# Substitutions in a nanobody designed against a DUF393 protein

The target was a DUF393 domain-containing protein from Alphaproteobacteria.

Target sequence: MKKVFYDGNCPICKREIEVYKKLNQNKSIRWYNIYNNNKALKIINKSREECLKAFHVIDKNIIYKETDAFFILWKDIKYFRILYYLFNFKIIKFFLNFIYKIYANYRYNKLYKNK

Starting nanobody, numbered sequentially along the chain: QVQLQESGGGLVAAGGSLRLSCAASGNTSNIDTMGWYRQAPGKERELVASITRRGSINYADSVKGRFTISRDNAKNTVYLAMASLKPEDTAVYYCAAITAAGRYYGTGYRIEYIYWGQGTQVTVSS

Co-folded model of the target and the binder:
Amino acid sequence: MKKVFYDGNCPICKREIEVYKKLNQNKSIRWYNIYNNNKALKIINKSREECLKAFHVIDKNIIYKETDAFFILWKDIKYFRILYYLFNFKIIKFFLNFIYKIYANYRYNKLYKNK
Amino acid sequence: QVQLQESGGGLVAAGGSLRLSCAASGNTSNIDTMGWYRQAPGKERELVASITRRGSINYADSVKGRFTISRDNAKNTVYLAMASLKPEDTAVYYCAAITAAGRYYGTGYRIEYIYWGQGTQVTVSS
Repeated sequence: MKKVFYDGNCPICKREIEVYKKLNQNKSIRWYNIYNNNKALKIINKSREECLKAFHVIDKNIIYKETDAFFILWKDIKYFRILYYLFNFKIIKFFLNFIYKIYANYRYNKLYKNK
Repeated sequence: QVQLQESGGGLVAAGGSLRLSCAASGNTSNIDTMGWYRQAPGKERELVASITRRGSINYADSVKGRFTISRDNAKNTVYLAMASLKPEDTAVYYCAAITAAGRYYGTGYRIEYIYWGQGTQVTVSS
């Protein structure tokens, strides 16, 4: 069973997850909004900060984060699985993850740093 | 590459105590977090308690003050002392170990693997 952990307080993240839910072709996926949800944080056993800073997916006893988490999810999402097969190469994911980390740090600081 | 062997489950009356233990073997040098999860019938597997190599502890709210987790890093063994047991604590208890995965190249970089024990039944009679 695949478990997806997302920030439901982030407008862009929430909209993205809603699209994924509509196109999802794997009924075994469980979707956990981690914002103000200690129960979800206990399932993944990670801090609130870790989960707000990065997207996480658990699949087959592996915890994926950041770009790897998106790619493992996209395998089960209609239309998005094409992105998996086109771009799921070590070098490409390495550079995409640098870009993701810059964006994710900016997003986290904008939403949560002044709190 | 990590094997987990659990012991200590069983049947106990409400208000009683049990002590679970779980020994890790194999490639244990990368184990950062060990802990206990439980799964009751019809429910998802949930964290009970975890402890990191450095001693940082995380408990489920439902067990705080009743359960105590401890760890022997030399033996790669984690213990769960369960006191004041309630029928609601009835579940299969699974030992878990999480490795701090390697560097970011291919599948081995910044990937965390979760290893599970076979599970041990804890039944608390009312």

All structures and changes in binding described here were predicted by computation, not measured.

1. The first mutant changed Tyr109 to Met and Ile111 to Gly in the nanobody's CDR3, and was predicted to boost binding. Tyr109 had made no stable contact, whereas Met109 lay against target Tyr64, Asp68, Ile72 and Tyr84. Gly111 only grazed target Ile62, where Ile111 had packed. The nanobody shifted, and its Arg110 backbone gained a hydrogen bond to target Asp68. Flexible methionine may have suited this largely hydrophobic patch while glycine let the loop settle, but their effects were not separated. This mutant became the parent sequence, the basis for further substitutions.

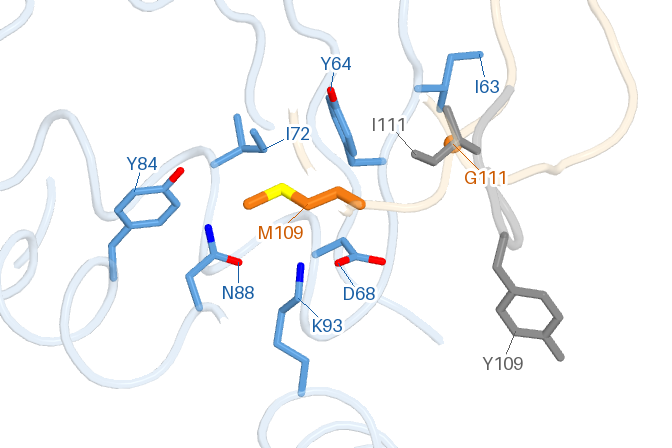
Tyr109 to Met and Ile111 to Gly near target Ile63, Tyr64, Asp68 and Ile72, with the old nanobody overlaid on the new pose (old side chains gray, new orange, target blue). Here and below, any dashes link polar atoms that lie close in one sampled model; the text goes by what most predictions agree on, which may be fewer bonds.

2. Changing Asn58 to Lys in CDR2 and Met109 to Val was predicted to weaken binding. Lys58 traded hydrogen bonds with target Lys42 and Asn45 for a salt bridge to target Glu50. The nanobody moved, and its Tyr59 backbone lost a hydrogen bond to target Lys42. The shorter Val109 met target Phe71 but left Ile72 and Tyr84. Either substitution could have been responsible.

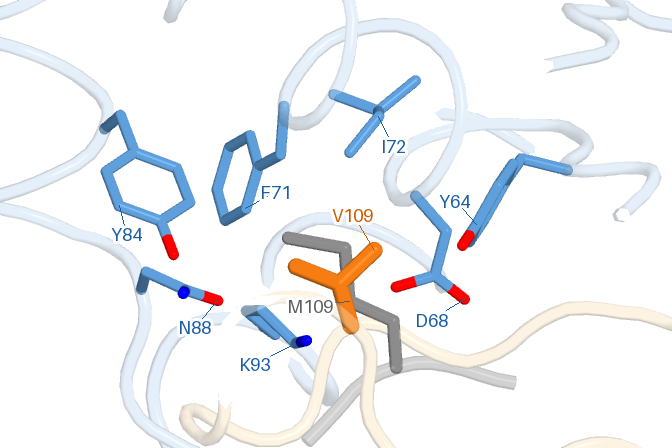
Met109 to Val beside target Tyr64, Asp68, Phe71 and Ile72.

3. Tyr59 to Val, in CDR2, left computed binding essentially unchanged. The backbone hydrogen bond from this position to target Lys42 disappeared, but framework Leu47 formed a main-chain bond to the same residue, perhaps compensating. The parent sequence was retained.

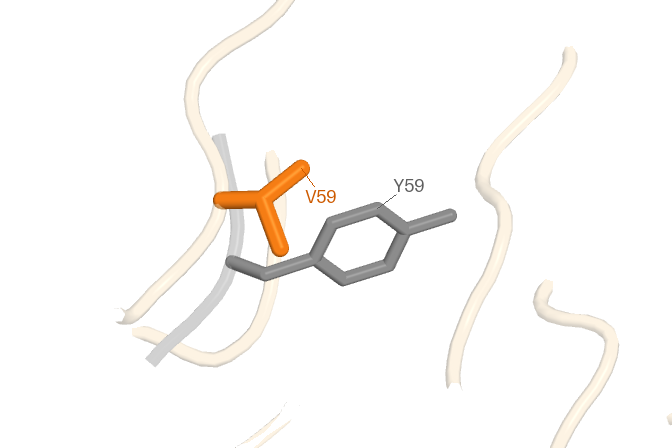
Tyr59 to Val, with no target residue near enough to show.

4. With Met109 to Ile alone, computed binding went down. Ile109 kept methionine's partners and added target Asn88, but nanobody Asn58 lost its hydrogen bonds to target Lys42 and Asn45. Accommodating a branched side chain may have disturbed the CDR2 contacts.

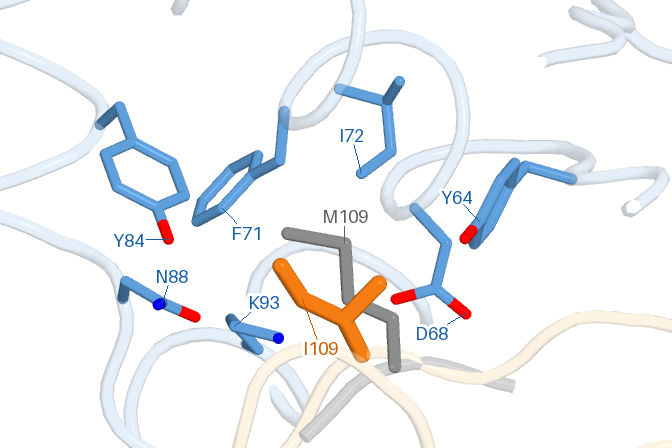
Met109 to Ile among target Tyr64, Ile72, Tyr84 and Asn88.

5. Tyr59 to Asn together with Gly111 to Tyr was predicted to diminish binding greatly. The mutant could not be placed reliably on the target, so its contacts offered no explanation. Since position 59 had tolerated valine, a bulky ring at 111 was a plausible but unproven cause.

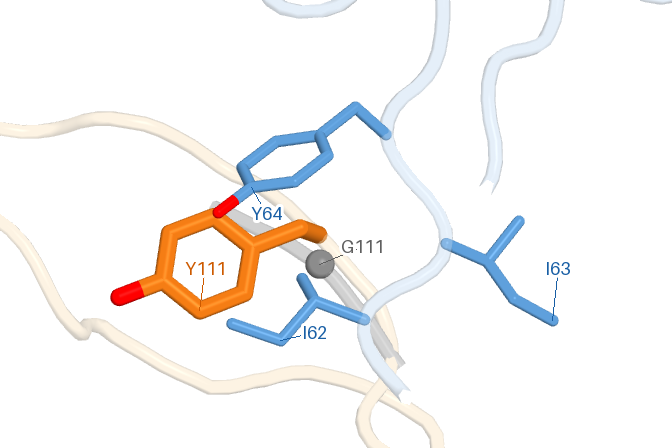
Gly111 to Tyr near target Ile62, Ile63 and Tyr64.

6. The CDR3 substitutions Glu112 to Gln and Ile114 to Tyr sent computed binding sharply down. Neutral Gln112 made a hydrogen bond to target Lys46 where glutamate had made a salt bridge. Tyr114 preserved the contacts with target Asn61 and Ile63 and added a hydrogen bond to the backbone of target Ile44. The lost charge pairing, the larger ring or both may have outweighed that addition.

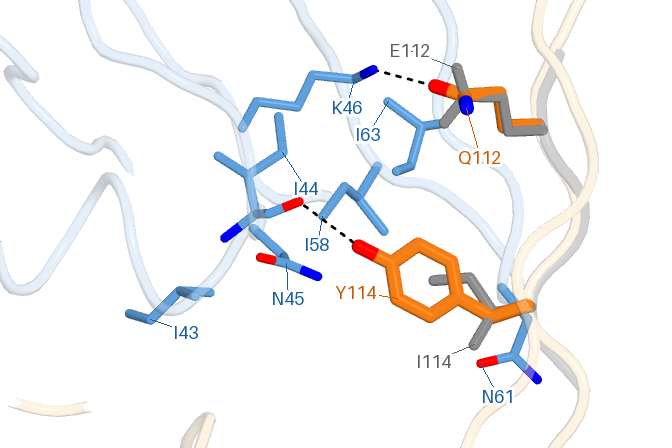
Glu112 to Gln and Ile114 to Tyr with target Ile44, Lys46, Asn61 and Ile63.

7. Ile98 to Leu and Met109 to Phe, both in CDR3, were predicted to weaken binding severely. Residue 98 remained peripheral, brushing target Ile63 instead of Asn45. Phe109 retained methionine's partners and also reached target Phe71, Asn88 and Lys93. These contacts did not explain the decline: touching more of the target was no guarantee of a better fit.

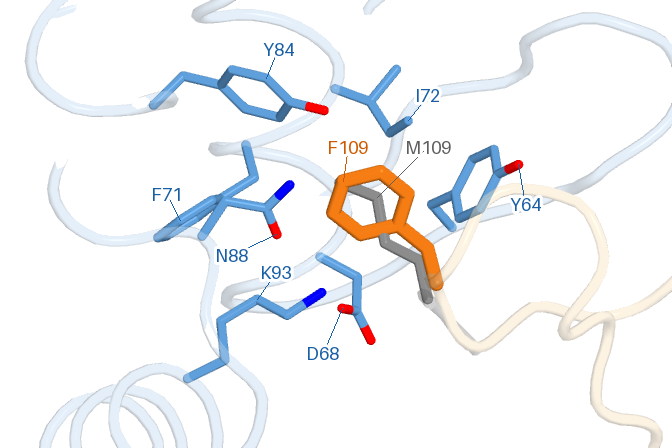
Met109 to Phe among target Tyr64, Phe71, Asn88 and Lys93.

8. A mutant with Arg103 to Lys and Glu112 to Ala in CDR3 was predicted to diminish binding. Lys103 avoided arginine's close approach to the like-charged target Lys90. Ala112 kept the main-chain hydrogen bond to target Ile63 but could not pair with target Lys46. As in mutant 6, this suggested that the salt bridge mattered, although neither mutant isolated it.

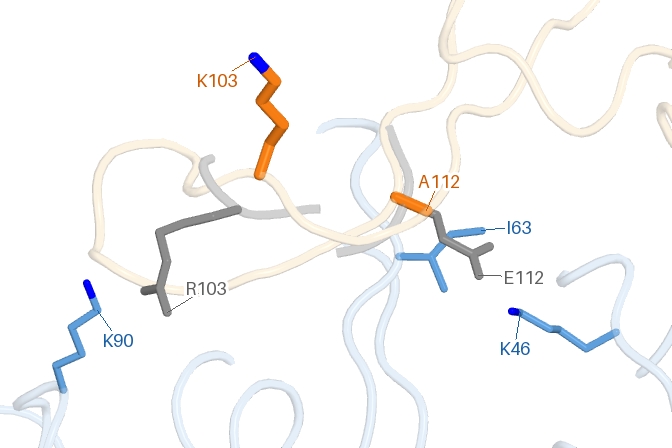
Arg103 to Lys and Glu112 to Ala with target Lys46, Ile63 and Lys90.

9. With Tyr104 to Ile and Thr107 to Arg in CDR3, computed binding went up. Ile104 rested on target Ile62, as tyrosine had. Thr107 had skimmed target Asn88 and Lys93, and the longer arginine extended this light contact to Phe89 and Lys90. Such small differences did not clearly account for the gain. The mutant became the parent sequence.

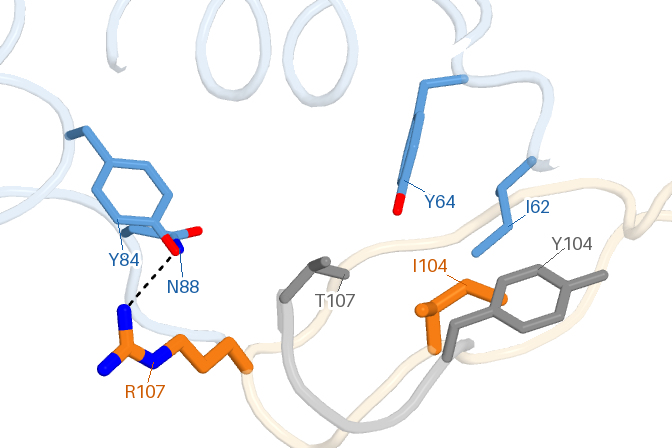
Tyr104 to Ile and Thr107 to Arg near target Ile62, Tyr64, Tyr84 and Asn88, with the old nanobody overlaid on the new pose.

10. Arg103 to Ala made little difference to computed binding. Alanine removed the positive charge near target Lys90, while nanobody Met109 lost contact with target Tyr84. Any repulsion was apparently minor, or its relief was offset. Arg103 was kept.

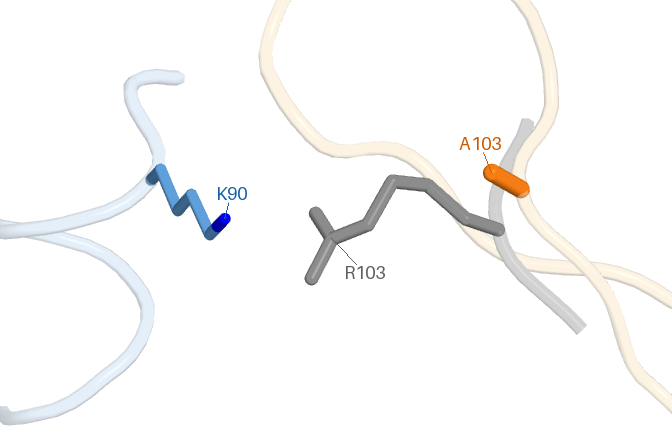
Arg103 to Ala beside target Lys90.

11. Tyr105 to Gly, in CDR3, was predicted to strengthen binding. Neither residue made a lasting contact with the target, but nanobody Arg107 now packed against target Tyr84 and Phe89, while Met109 left Tyr84. The effect was probably indirect, with glycine freeing the loop to lay arginine's long side chain against the aromatic rings. This mutant became the parent sequence.

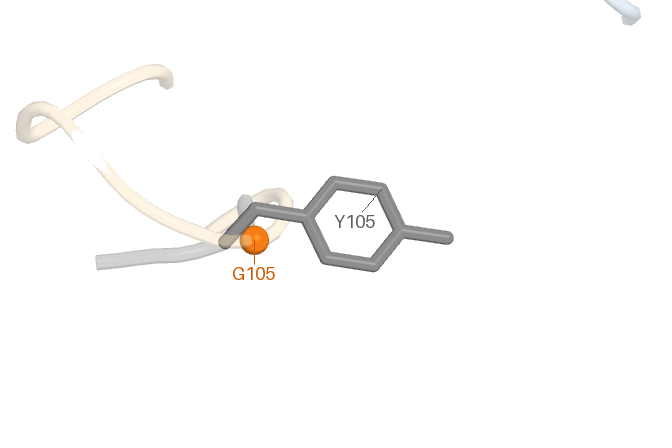
Tyr105 to Gly, with no target residue close enough to draw.

12. Arg110 to Tyr with Tyr113 to Asp, both in CDR3, brought computed binding down. The backbone hydrogen bond from position 110 to target Asp68 survived. However, the small, charged Asp113 scarcely reached the hydrophobic target Ile62, on which tyrosine had rested, and nanobody Arg107 lost contact with target Tyr84. Either loss could have contributed.

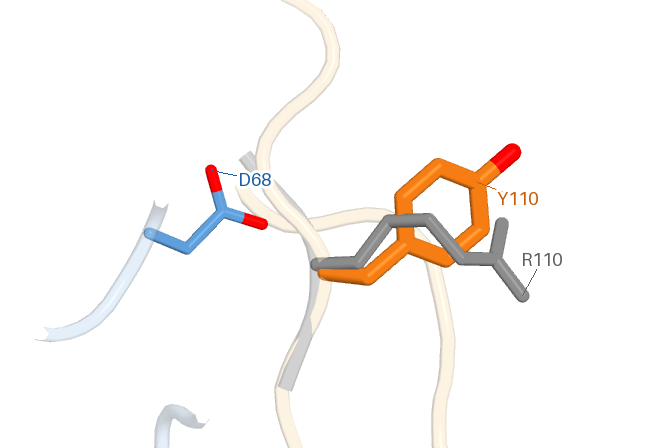
Arg110 to Tyr beside target Asp68.

13. Asn58 to Ala combined with Ile104 to Leu was predicted to weaken binding greatly. Alanine could not replace asparagine's hydrogen bonds to target Lys42 and Asn45, and the neighboring nanobody Tyr59 lost its backbone bond to Lys42. Leu104, like isoleucine, lay against target Ile62 and Tyr64. The contacts pointed to the broken CDR2 network, without excluding a cost from leucine.

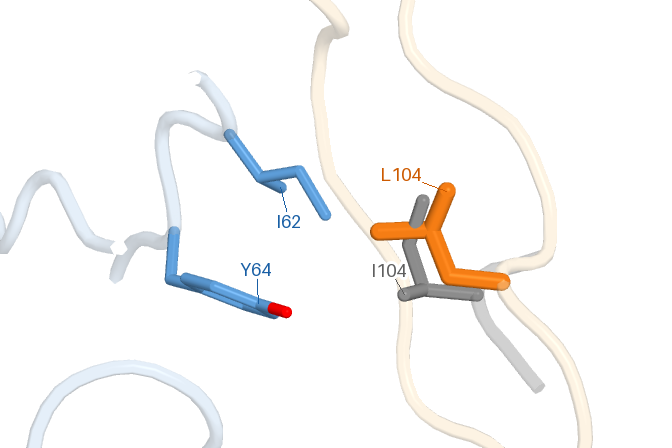
Ile104 to Leu against target Ile62 and Tyr64.

14. When Ile104 to Leu was paired with Arg107 to Glu, computed binding went down steeply. Arg107 had packed against target Tyr84, Asn88 and Phe89, with hydrogen bonds to Asn88 and Lys93; Glu107 made only a hydrogen bond to Tyr84. Leu104 also lost target Tyr64. Glutamate probably covered this surface poorly, although leucine, shared with mutant 13, may have contributed.

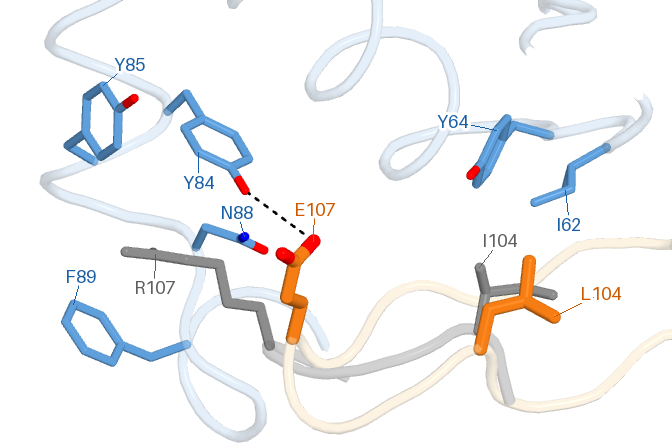
Ile104 to Leu and Arg107 to Glu with target Ile62, Tyr64, Tyr84 and Phe89.

15. Arg110 to Tyr on its own was predicted to diminish binding. The backbone bond to target Asp68 again persisted, but nanobody Arg107 no longer lay against target Tyr84 and Phe89. The side chain at 110 therefore seemed to influence how the loop sat, and could have sufficed to explain mutant 12.

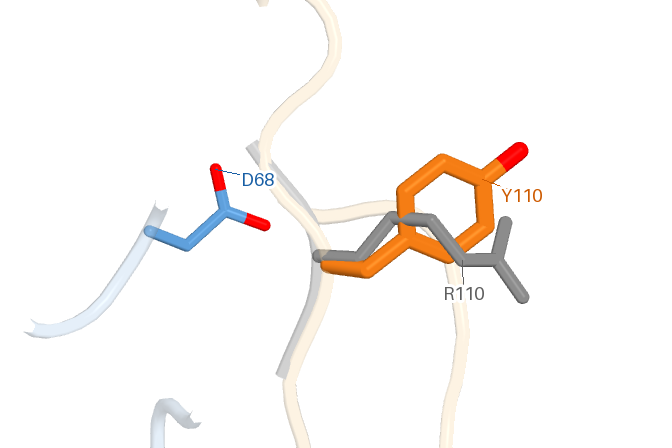
Arg110 to Tyr near target Asp68.

16. Arg107 to Ser with Met109 to Tyr left computed binding about level. The short serine gave up arginine's contacts, merely brushing target Lys93. Tyr109 kept methionine's partners, added target Phe71, Asn88 and Lys93, and formed a hydrogen bond to Asn88, possibly making up the loss. The parent sequence was retained.

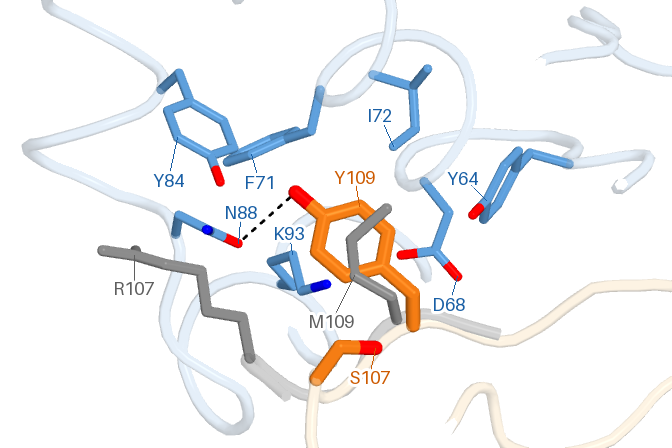
Arg107 to Ser and Met109 to Tyr among target Tyr64, Phe71, Asn88 and Lys93.

The best design was mutant 11, predicted to bind far more strongly than the starting nanobody, with a confidently modelled interface. It carried Tyr104 to Ile, Tyr105 to Gly, Thr107 to Arg, Tyr109 to Met and Ile111 to Gly.

Final sequence: QVQLQESGGGLVAAGGSLRLSCAASGNTSNIDTMGWYRQAPGKERELVASITRRGSINYADSVKGRFTISRDNAKNTVYLAMASLKPEDTAVYYCAAITAAGRIGGRGMRGEYIYWGQGTQVTVSS

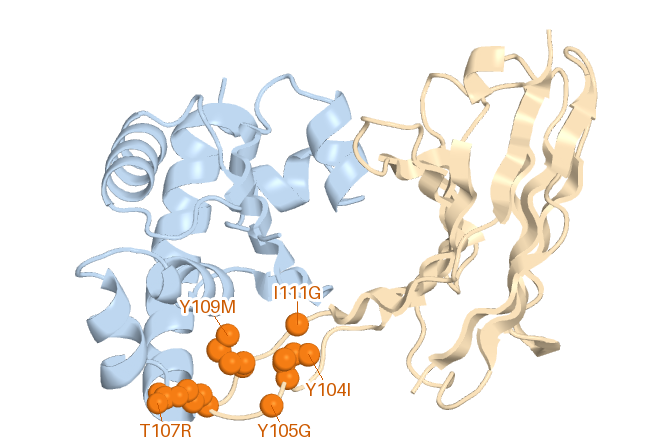
The final complex, with the target pale blue, the nanobody pale orange and side chains that differ from the start as orange spheres.

The predictions favored a CDR3 that covered the target's hydrophobic surface: Ile104 and Tyr113 on target Ile62, a flexible Met109 on target Tyr64 and Ile72, and a long Arg107 across target Tyr84, Asn88 and Phe89. Glycines at 105 and 111 and arginine at 110 may have helped seat this loop. They also favored keeping polar anchors, with Asn58 bonded to target Lys42 and Asn45 and an acidic Glu112 paired with target Lys46. Main-chain bonds joined Glu112 and Ile114 to target Ile63 and Asn61, respectively. Nanobody Glu44, Leu47, Ser50 and Trp116 made further contacts but were never varied.

The predictions disfavored isoleucine at 109 and tyrosine at 110. On the less certain evidence of paired substitutions, they also argued against replacing Asn58, neutralizing Glu112, or introducing leucine at 104, glutamate at 107, valine or phenylalanine at 109, or tyrosine at 111 or 114.